Researcher: The target is a Streptococcus HicB family antitoxin, from a type II toxin-antitoxin system: MKKHYPAIISYDNEDKRYYADFPDFKGSVFTDGETYEEILTRAESVLKLMVLEYLETGRELPEPEFSNKAQDGETVVSVGVWLTPLQDKAAQQIVRKNTSLPRWLATEAADAGYNFSEVLRFALLEKLGYSLQEGQYHKAEPAKVNK

The starting design is an 85-residue minibinder: NEEKELIKEFRKTIRSPEMVEILQEKFKDVFKKHKDPKKAIKEFIDKFMKEYGFDKIEDEEIKKAIKRALKGAGRYFAREIIREQ

Computed backbone of the complex, before any changes:
Amino acid sequence: MKKHYPAIISYDNEDKRYYADFPDFKGSVFTDGETYEEILTRAESVLKLMVLEYLETGRELPEPEFSNKAQDGETVVSVGVWLTPLQDKAAQQIVRKNTSLPRWLATEAADAGYNFSEVLRFALLEKLGYSLQEGQYHKAEPAKVNK
Amino acid sequence: NEEKELIKEFRKTIRSPEMVEILQEKFKDVFKKHKDPKKAIKEFIDKFMKEYGFDKIEDEEIKKAIKRALKGAGRYFAREIIREQ
């Protein structure tokens, strides 16, 4: 799946550089370059890195809005990013941080809408002898759990 | 490498959502008084550099890189404050 975000590009005559930023990311995704070809390349790179960061931290990507109008001296360019490779890369990151999981299992659990931390916490609590009562966990049989 | 790490860390800081919000509010009046976004951005950069002591940096390449990052952030501030008012 490919997603597109508008980049606003302008040339700065004092710096002799192009500047680009992505409005949907509210000032957090921008770059500059010496040539138009370079600014397009760098804009694609910074967008890719920020999208990966969103996926790695479980944040929802902003919805792209293409209704913004360029002011004099500005050009709006659609910049694409391929989500599927970045989603796979982010899924591999999860396995390395907490526990080792087969990739197919992590993918199926995520597709089913499970929160990995919540499922793991619940499974561990159950193994340790906790039970849920009135929205709070209470330890029932503490002696059989920790070695 | 030291120069690259300083510039990288500065960019990371200035791009953070928390810092973007703080700087936008702190320099809001600079942008409100200008009709021309370029003049607003220039004043923002000058005031930022002086207030935080960056105007005293002797290495011109570091100073220039900091100003580029500020111009990137200032483009967003000008759009949000001047255009959207």
């Amino acid at each position: 799946m490919k997603k597109h975000y508008p980049a606003i590009i302008s040339y700065d005559n004092e710096d002799k550089r192009y500047y680009a930023d992505f409005p949907d990311f509210k000032g957090s995704v921008f770059t500059d370059g010496e040539t138009y070809e370079e600014i397009l390349t760098r804009a694609e790179s910074v967008l890719k890195l920020m999208v990966l960061e969103y996926l790695e931290t479980g944040r929802e990507l902003p919805e792209p809005e293409f209704s913004n109008k360029a002011q004099d001296g500005e050009t709006v360019v659609s910049v694409g990013v391929w989500l599927t490779p970045l989603q796979d890369k982010a899924a591999q990151q999860i396995v390395r941080k907490n526990t080792s999981l087969p990739r197919w299992l992590a993918t199926e659990a995520a597709d089913a809408g499970y929160n990995f931390s919540e499922v793991l916490r619940f499974a561990l609590l159950e193994k340790l002898g906790y039970s849920l009562q009135e929205g709070q966990y209470h330890k029932a049989e503490p002696a059989k759990v920790n070695k | 490498n030291e120069e690259k790490e300083l510039i990288k860390e500065f960019r990371k800081t200035i791009r953070s959502p928390e810092m973007v919000e703080i700087l936008q509010e702190k320099f809001k009046d600079v942008f409100k008084k200008h009709k021309d976004p370029k003049k607003a951005i220039k004043e923002f950069i000058d005031k930022f550099m002086k207030e935080y002591g960056f105007d005293k940096i002797e290495d011109e390449e570091i100073k220039k890189a900091i100003k580029r990052a500020l111009k990137g952030a200032g483009r967003y501030f000008a759009r949000e404050i001047i255009r959207e008012q």

How does it sit?

Modeller: These binders have been neither made nor tested, so all structures and outcomes are predictions. Binder helix 4 lies across the target's strands, with R68 close to target R17, K71 forming salt bridges to target D12 and D15, and R75 and R79 to target D21. Its Y76 rests against the target's K26 and G27 loop. From binder helix 1, I14 and R15 cover target F30.

Researcher: The first step makes the binder edits R11->Y and R83->N. Gain, loss or neutral for binding?

Modeller: Predicted neutral, so the start remains the running best. Y11 reaches target F30, and residue 83 trades a hydrogen bond to the target's K69 backbone for one to its Q71. The binder repositions without evident benefit.

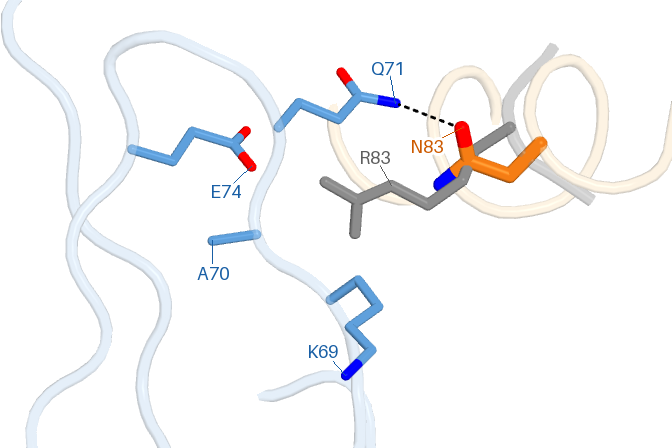
R83->N near target K69 and Q71, with the old side chain gray, the new one orange and target residues blue. Only one of the repeated predictions is pictured each time, with dashes for its possible hydrogen bonds; only those that persist from model to model count as bonds in the text.

Researcher: Up, down or flat for I14->A, K71->R and Y76->R?

Modeller: Far down in the prediction, with no reliable placement. The edits alter contacts with target F30, D12, D15 and the G27 loop all at once, so blame cannot be assigned.

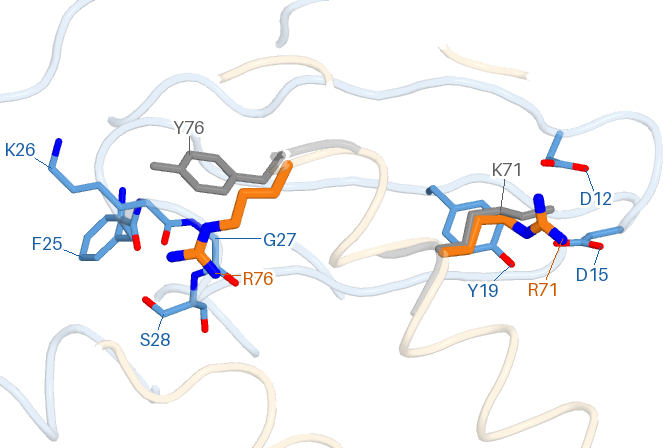
K71->R and Y76->R overlaid on the earlier pose, near target D12, D15, K26 and G27.

Researcher: What would you expect F54->M and A73->Q to do to binding?

Modeller: Probably strengthen it, and this becomes the running best. Alanine 73 only grazed target F30; glutamine lies against the ring and hydrogen-bonds to the target's G27 backbone. Binder R79 also gains a salt bridge to target E74. Loop residue 54 stays clear of the target, so Q73 is the likelier cause, though it isn't isolated.

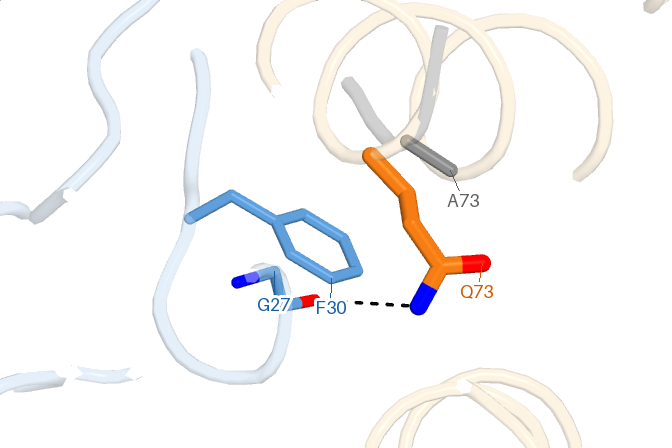
A73->Q beside target G27 and F30.

Researcher: How would you label L6->M, Q24->A and G72->A?

Modeller: Neutral, as modelled, and not kept. Positions 6 and 24 make no lasting contact. A72's methyl meets target Y19 and F30, which glycine hardly reached. Binder R15 gains target M50 and E53 but loses its hydrogen bond to the F30 backbone, so the changes may cancel.

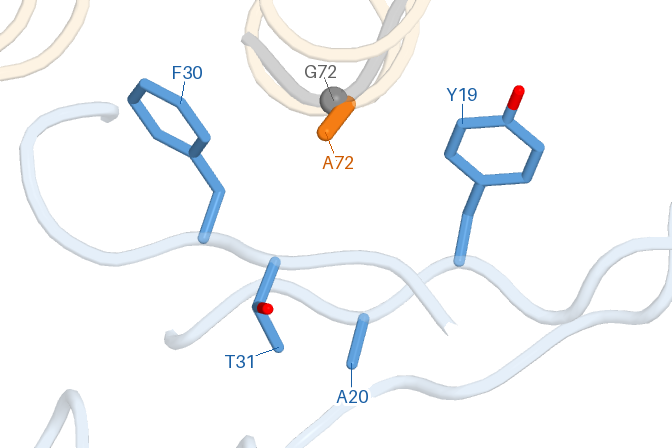
G72->A near target Y19 and F30.

Researcher: Which way does binding move with K71->R and R79->G?

Modeller: Steeply down, by prediction, leaving no trustworthy pose. Arginine preserves the charge facing target D12 and D15 but changes its shape. Glycine removes the side chain that bridged target D21 and E74. Either could be responsible.

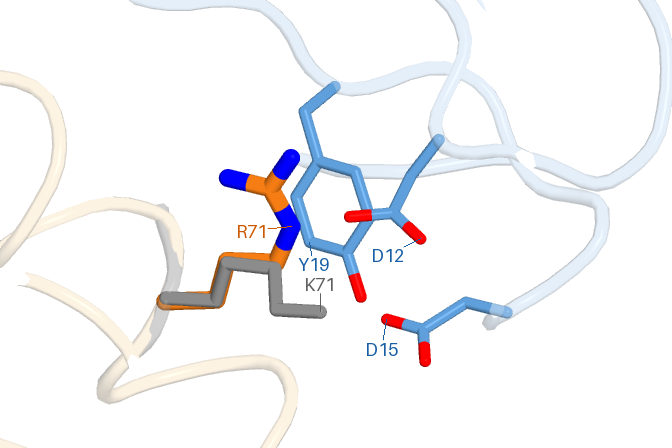
K71->R overlaid on the earlier pose, near target D12, D15 and Y19.

Researcher: Would you expect anything from N1->S and P17->E?

Modeller: Probably nothing, and the running best stands. Binder residue 1 stays off the target. In helix 2, E17 forms a salt bridge with target R59, which proline only brushed. That pair may barely repay the cost of displacing water.

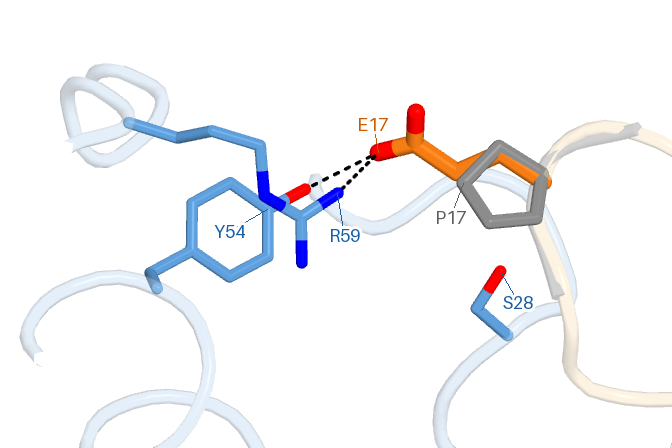
P17->E near target S28 and R59.

Researcher: Is R68->G with R79->K a gain, a loss or neutral?

Modeller: A large predicted loss, with no dependable pose. Glycine gives up contact with target R17 and D32 and may loosen helix 4. Lysine stays positive, but is shorter than arginine and may not span target D21 and E74.

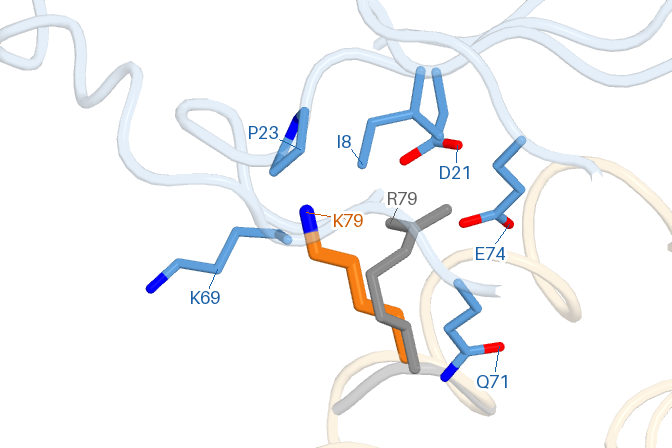
R79->K overlaid on the earlier pose, near target I8, D21 and E74.

Researcher: Up, down or flat for R15->E, R68->A and R83->L?

Modeller: Down, as computed. E15 still touches target S28 and F30 but loses the hydrogen bond to the F30 backbone, which glutamate cannot donate. A68 ends the like-charge pairing with target R17 but scarcely reaches the surface. L83 settles against target Q71, and binder R11 takes over the F30 bond, apparently without compensating.

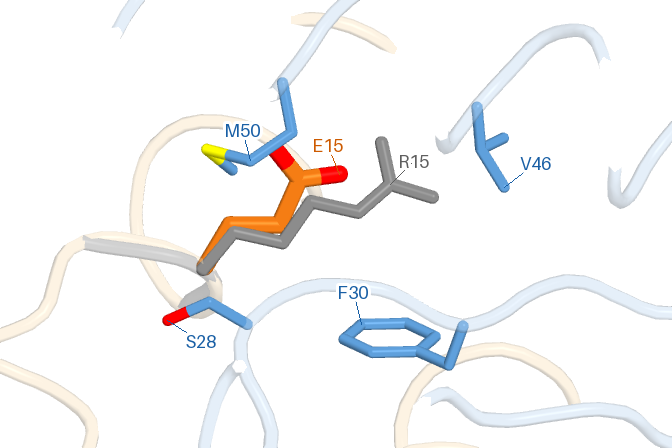
R15->E near target S28 and F30.

Researcher: What do you expect of R68->H, G72->A and R75->I?

Modeller: Probably stronger binding, and all three enter the running best. Largely uncharged H68 hydrogen-bonds to target R17, replacing a likely repulsion. A72 meets target F30. I75 gives up arginine's bonds to target I8, S10, D21 and E74, keeping a nonpolar contact with Y19, so that polar network seems dispensable here. No edit earns sole credit.

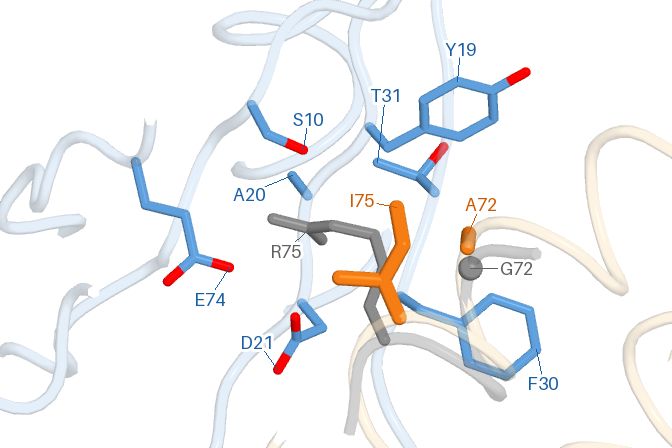
R75->I and G72->A near target S10, Y19, D21 and F30.

Researcher: What label fits I14->L, H34->L and R83->N?

Modeller: Predicted neutral, so none is kept. L14 covers target F30 as isoleucine did, and position 34 is away from the interface. N83 sits closer against target Q71, while binder R15 loses its backbone hydrogen bond to target S28.

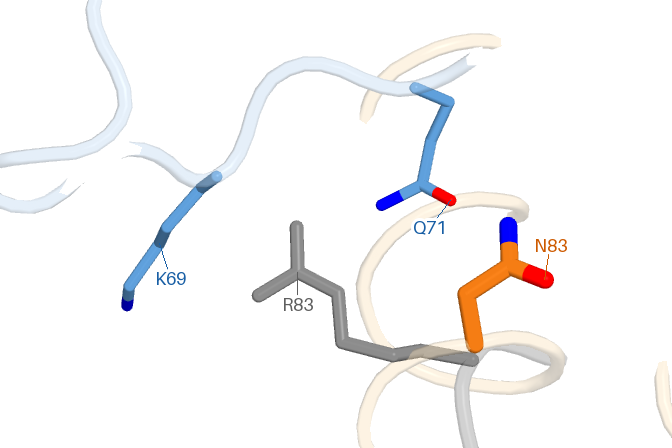
R83->N beside target K69 and Q71.

Researcher: Where does binding go with I14->V, R15->I and Y76->W?

Modeller: Down, in the model. The binder shifts, and V14 leaves target F30 for V46 and M50. I15 still touches F30, but its side chain cannot bond to that backbone. W76 keeps tyrosine's contacts with target D21, K26 and G27, so the helix 1 edits may matter more.

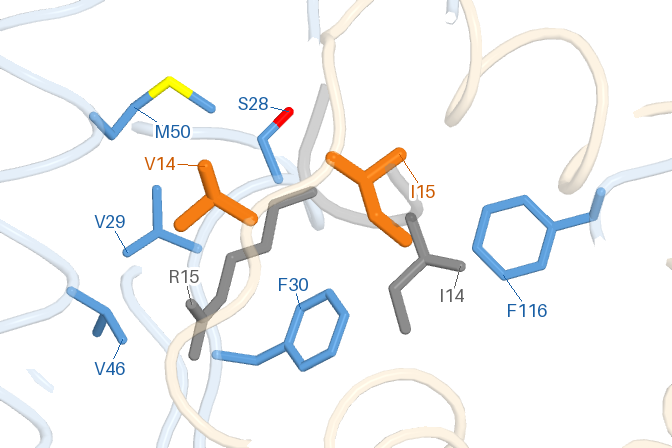
R15->I and I14->V near target F30, V46 and M50, with the old binder overlaid on the new pose.

Researcher: What should P17->N, R79->W and R83->K do?

Modeller: Probably weaken binding greatly. The binder moves, N17 hydrogen-bonds to target R59, and K83 has no stable partner. W79 lies against target K69, Q71 and E74, even hydrogen-bonding to E74, but the salt bridges to D21 and E74 vanish. Bulk seems a poor substitute for charge there.

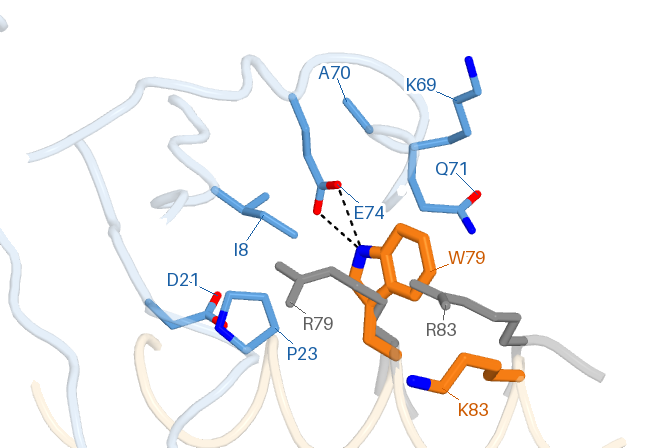
R79->W and R83->K near target D21, K69, Q71 and E74.

Researcher: Gain, loss or neutral for K71->S, Y76->V and R83->Q?

Modeller: A large computed loss. Short, uncharged S71 retains target Y19 but drops the salt bridges to D12 and D15. V76 loses target K26 and meets F30 as the binder shifts, and binder Q73 releases the target's G27 backbone. Q83's hydrogen bond to target Q71 apparently cannot offset this.

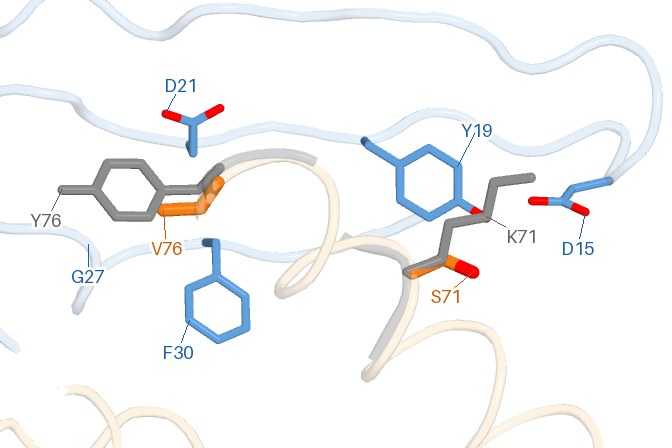
Y76->V and K71->S near target D15, Y19, D21 and G27, with the old binder overlaid on the new pose.

Researcher: Up, down or flat for R11->N, K47->E and R83->N?

Modeller: Predicted up, giving a new running best. N11 removes a positive charge near target R42, and E47 in helix 3 makes no steady contact. N83 hydrogen-bonds to both target Q71 and the K69 backbone, where arginine hardly engaged. R83->N also appeared in neutral steps, so the benefit may depend on this paired bonding or the accompanying edits.

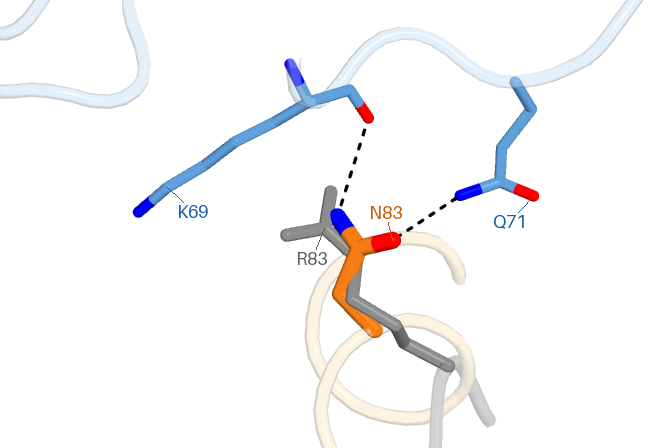
R83->N with target K69 and Q71.

Researcher: What do you expect from H68->L, Q73->Y and Y76->K?

Modeller: Probably much weaker binding. L68 and Y73 still touch the target but lose the hydrogen bonds to its R17 and G27. K76 gains a salt bridge to target D21 while giving up P23 and K26, and binder I14 leaves target F30. The new charge pair seems insufficient compensation.

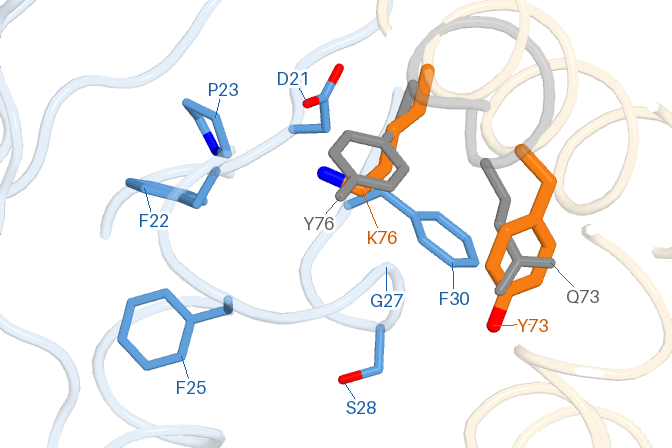
Y76->K and Q73->Y near target D21, P23, G27 and F30.

Researcher: How would you label R15->Y, Q73->F and Y76->Q?

Modeller: A large modelled loss. Both new rings touch target F30, but the hydrogen bonds to the target's F30 and G27 backbones disappear. Q76 covers less of the loop, and the binder shifts, pulling its I14 off F30. Aromatic contact apparently doesn't replace those bonds.

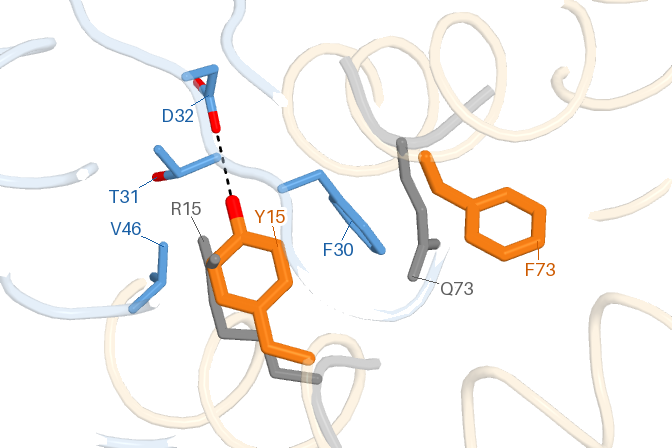
R15->Y and Q73->F near target F30, with the old binder overlaid on the new pose.

Researcher: Which direction for I75->W, Y76->W and R79->F?

Modeller: Predicted far down, with no credible placement. The large rings may crowd helix 4 against target Y19 and the G27 loop, and phenylalanine cannot form salt bridges with target D21 and E74.

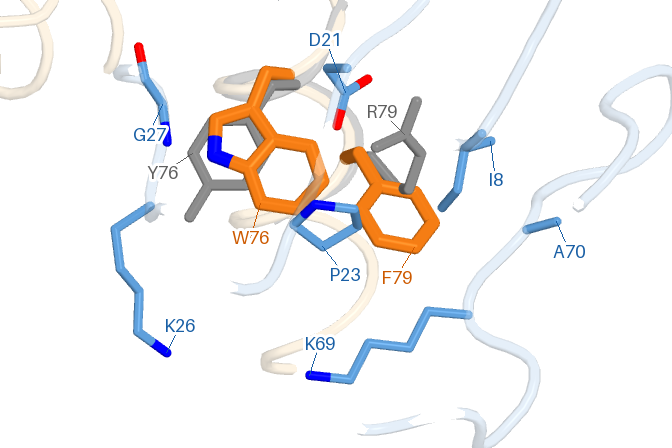
Y76->W and R79->F overlaid on the earlier pose, near target D21, P23 and K26.

Researcher: And what would R15->F, Y76->W and R79->Q do?

Modeller: Probably weaken binding severely, with no reliable pose. F15 lacks arginine's donor for the target's F30 backbone, and Q79 lacks its charge for target D21 and E74. W76 has allowed a pose before, so I suspect the arginine losses more.

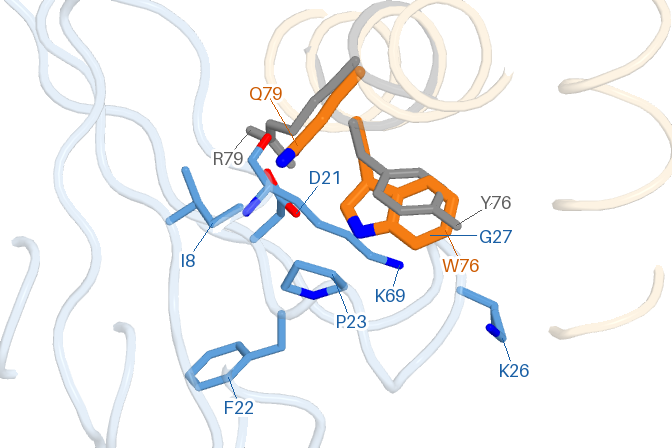
R79->Q and Y76->W overlaid on the earlier pose, near target D21, P23 and G27.

Researcher: Which design is best overall?

Modeller: The one carrying R11->N, K47->E, F54->M, R68->H, G72->A, A73->Q, R75->I and R83->N. It is predicted to bind far better than the start, with a confidently modelled interface: NEEKELIKEFNKTIRSPEMVEILQEKFKDVFKKHKDPKKAIKEFIDEFMKEYGMDKIEDEEIKKAIKHALKAQGIYFAREIINEQ

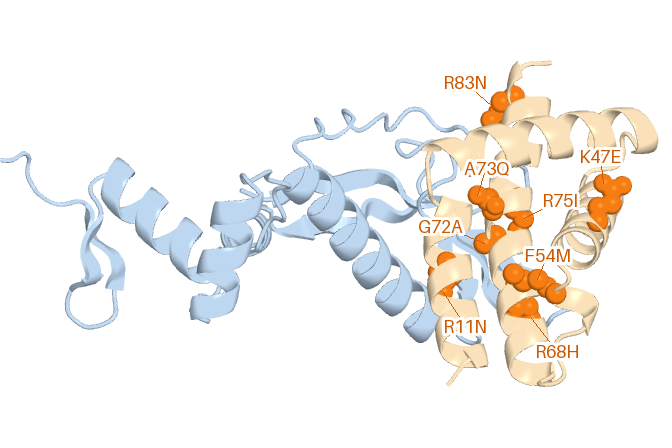
The final complex, with the target pale blue, the binder pale orange and side chains that differ from the start as orange spheres.

Researcher: What does this target want from a binder?

Modeller: The predictions favor a nonpolar center ringed by well-placed polar groups, though edits always came together, so individual preferences are inferred. Against target Y19 and F30, they favor compact nonpolar binder residues: isoleucine or leucine at 14, alanine at 72 and isoleucine at 75. Binder Y76 covers the target loop from P23 to G27.

Around that center, binder K71 serves target D12 and D15, and R79 serves D21 and E74. Hydrogen bonds run from binder R15 to the target's F30 backbone, Q73 to its G27 backbone, H68 to its R17, and N83 to its K69 backbone and Q71.

The predictions suggest avoiding positive charge near target R17 and R42, and rings that displace the hydrogen-bond donors at binder 15 and 73. Every variant replacing binder R15, K71, Y76 or R79 is predicted to bind worse, even when the charge is preserved.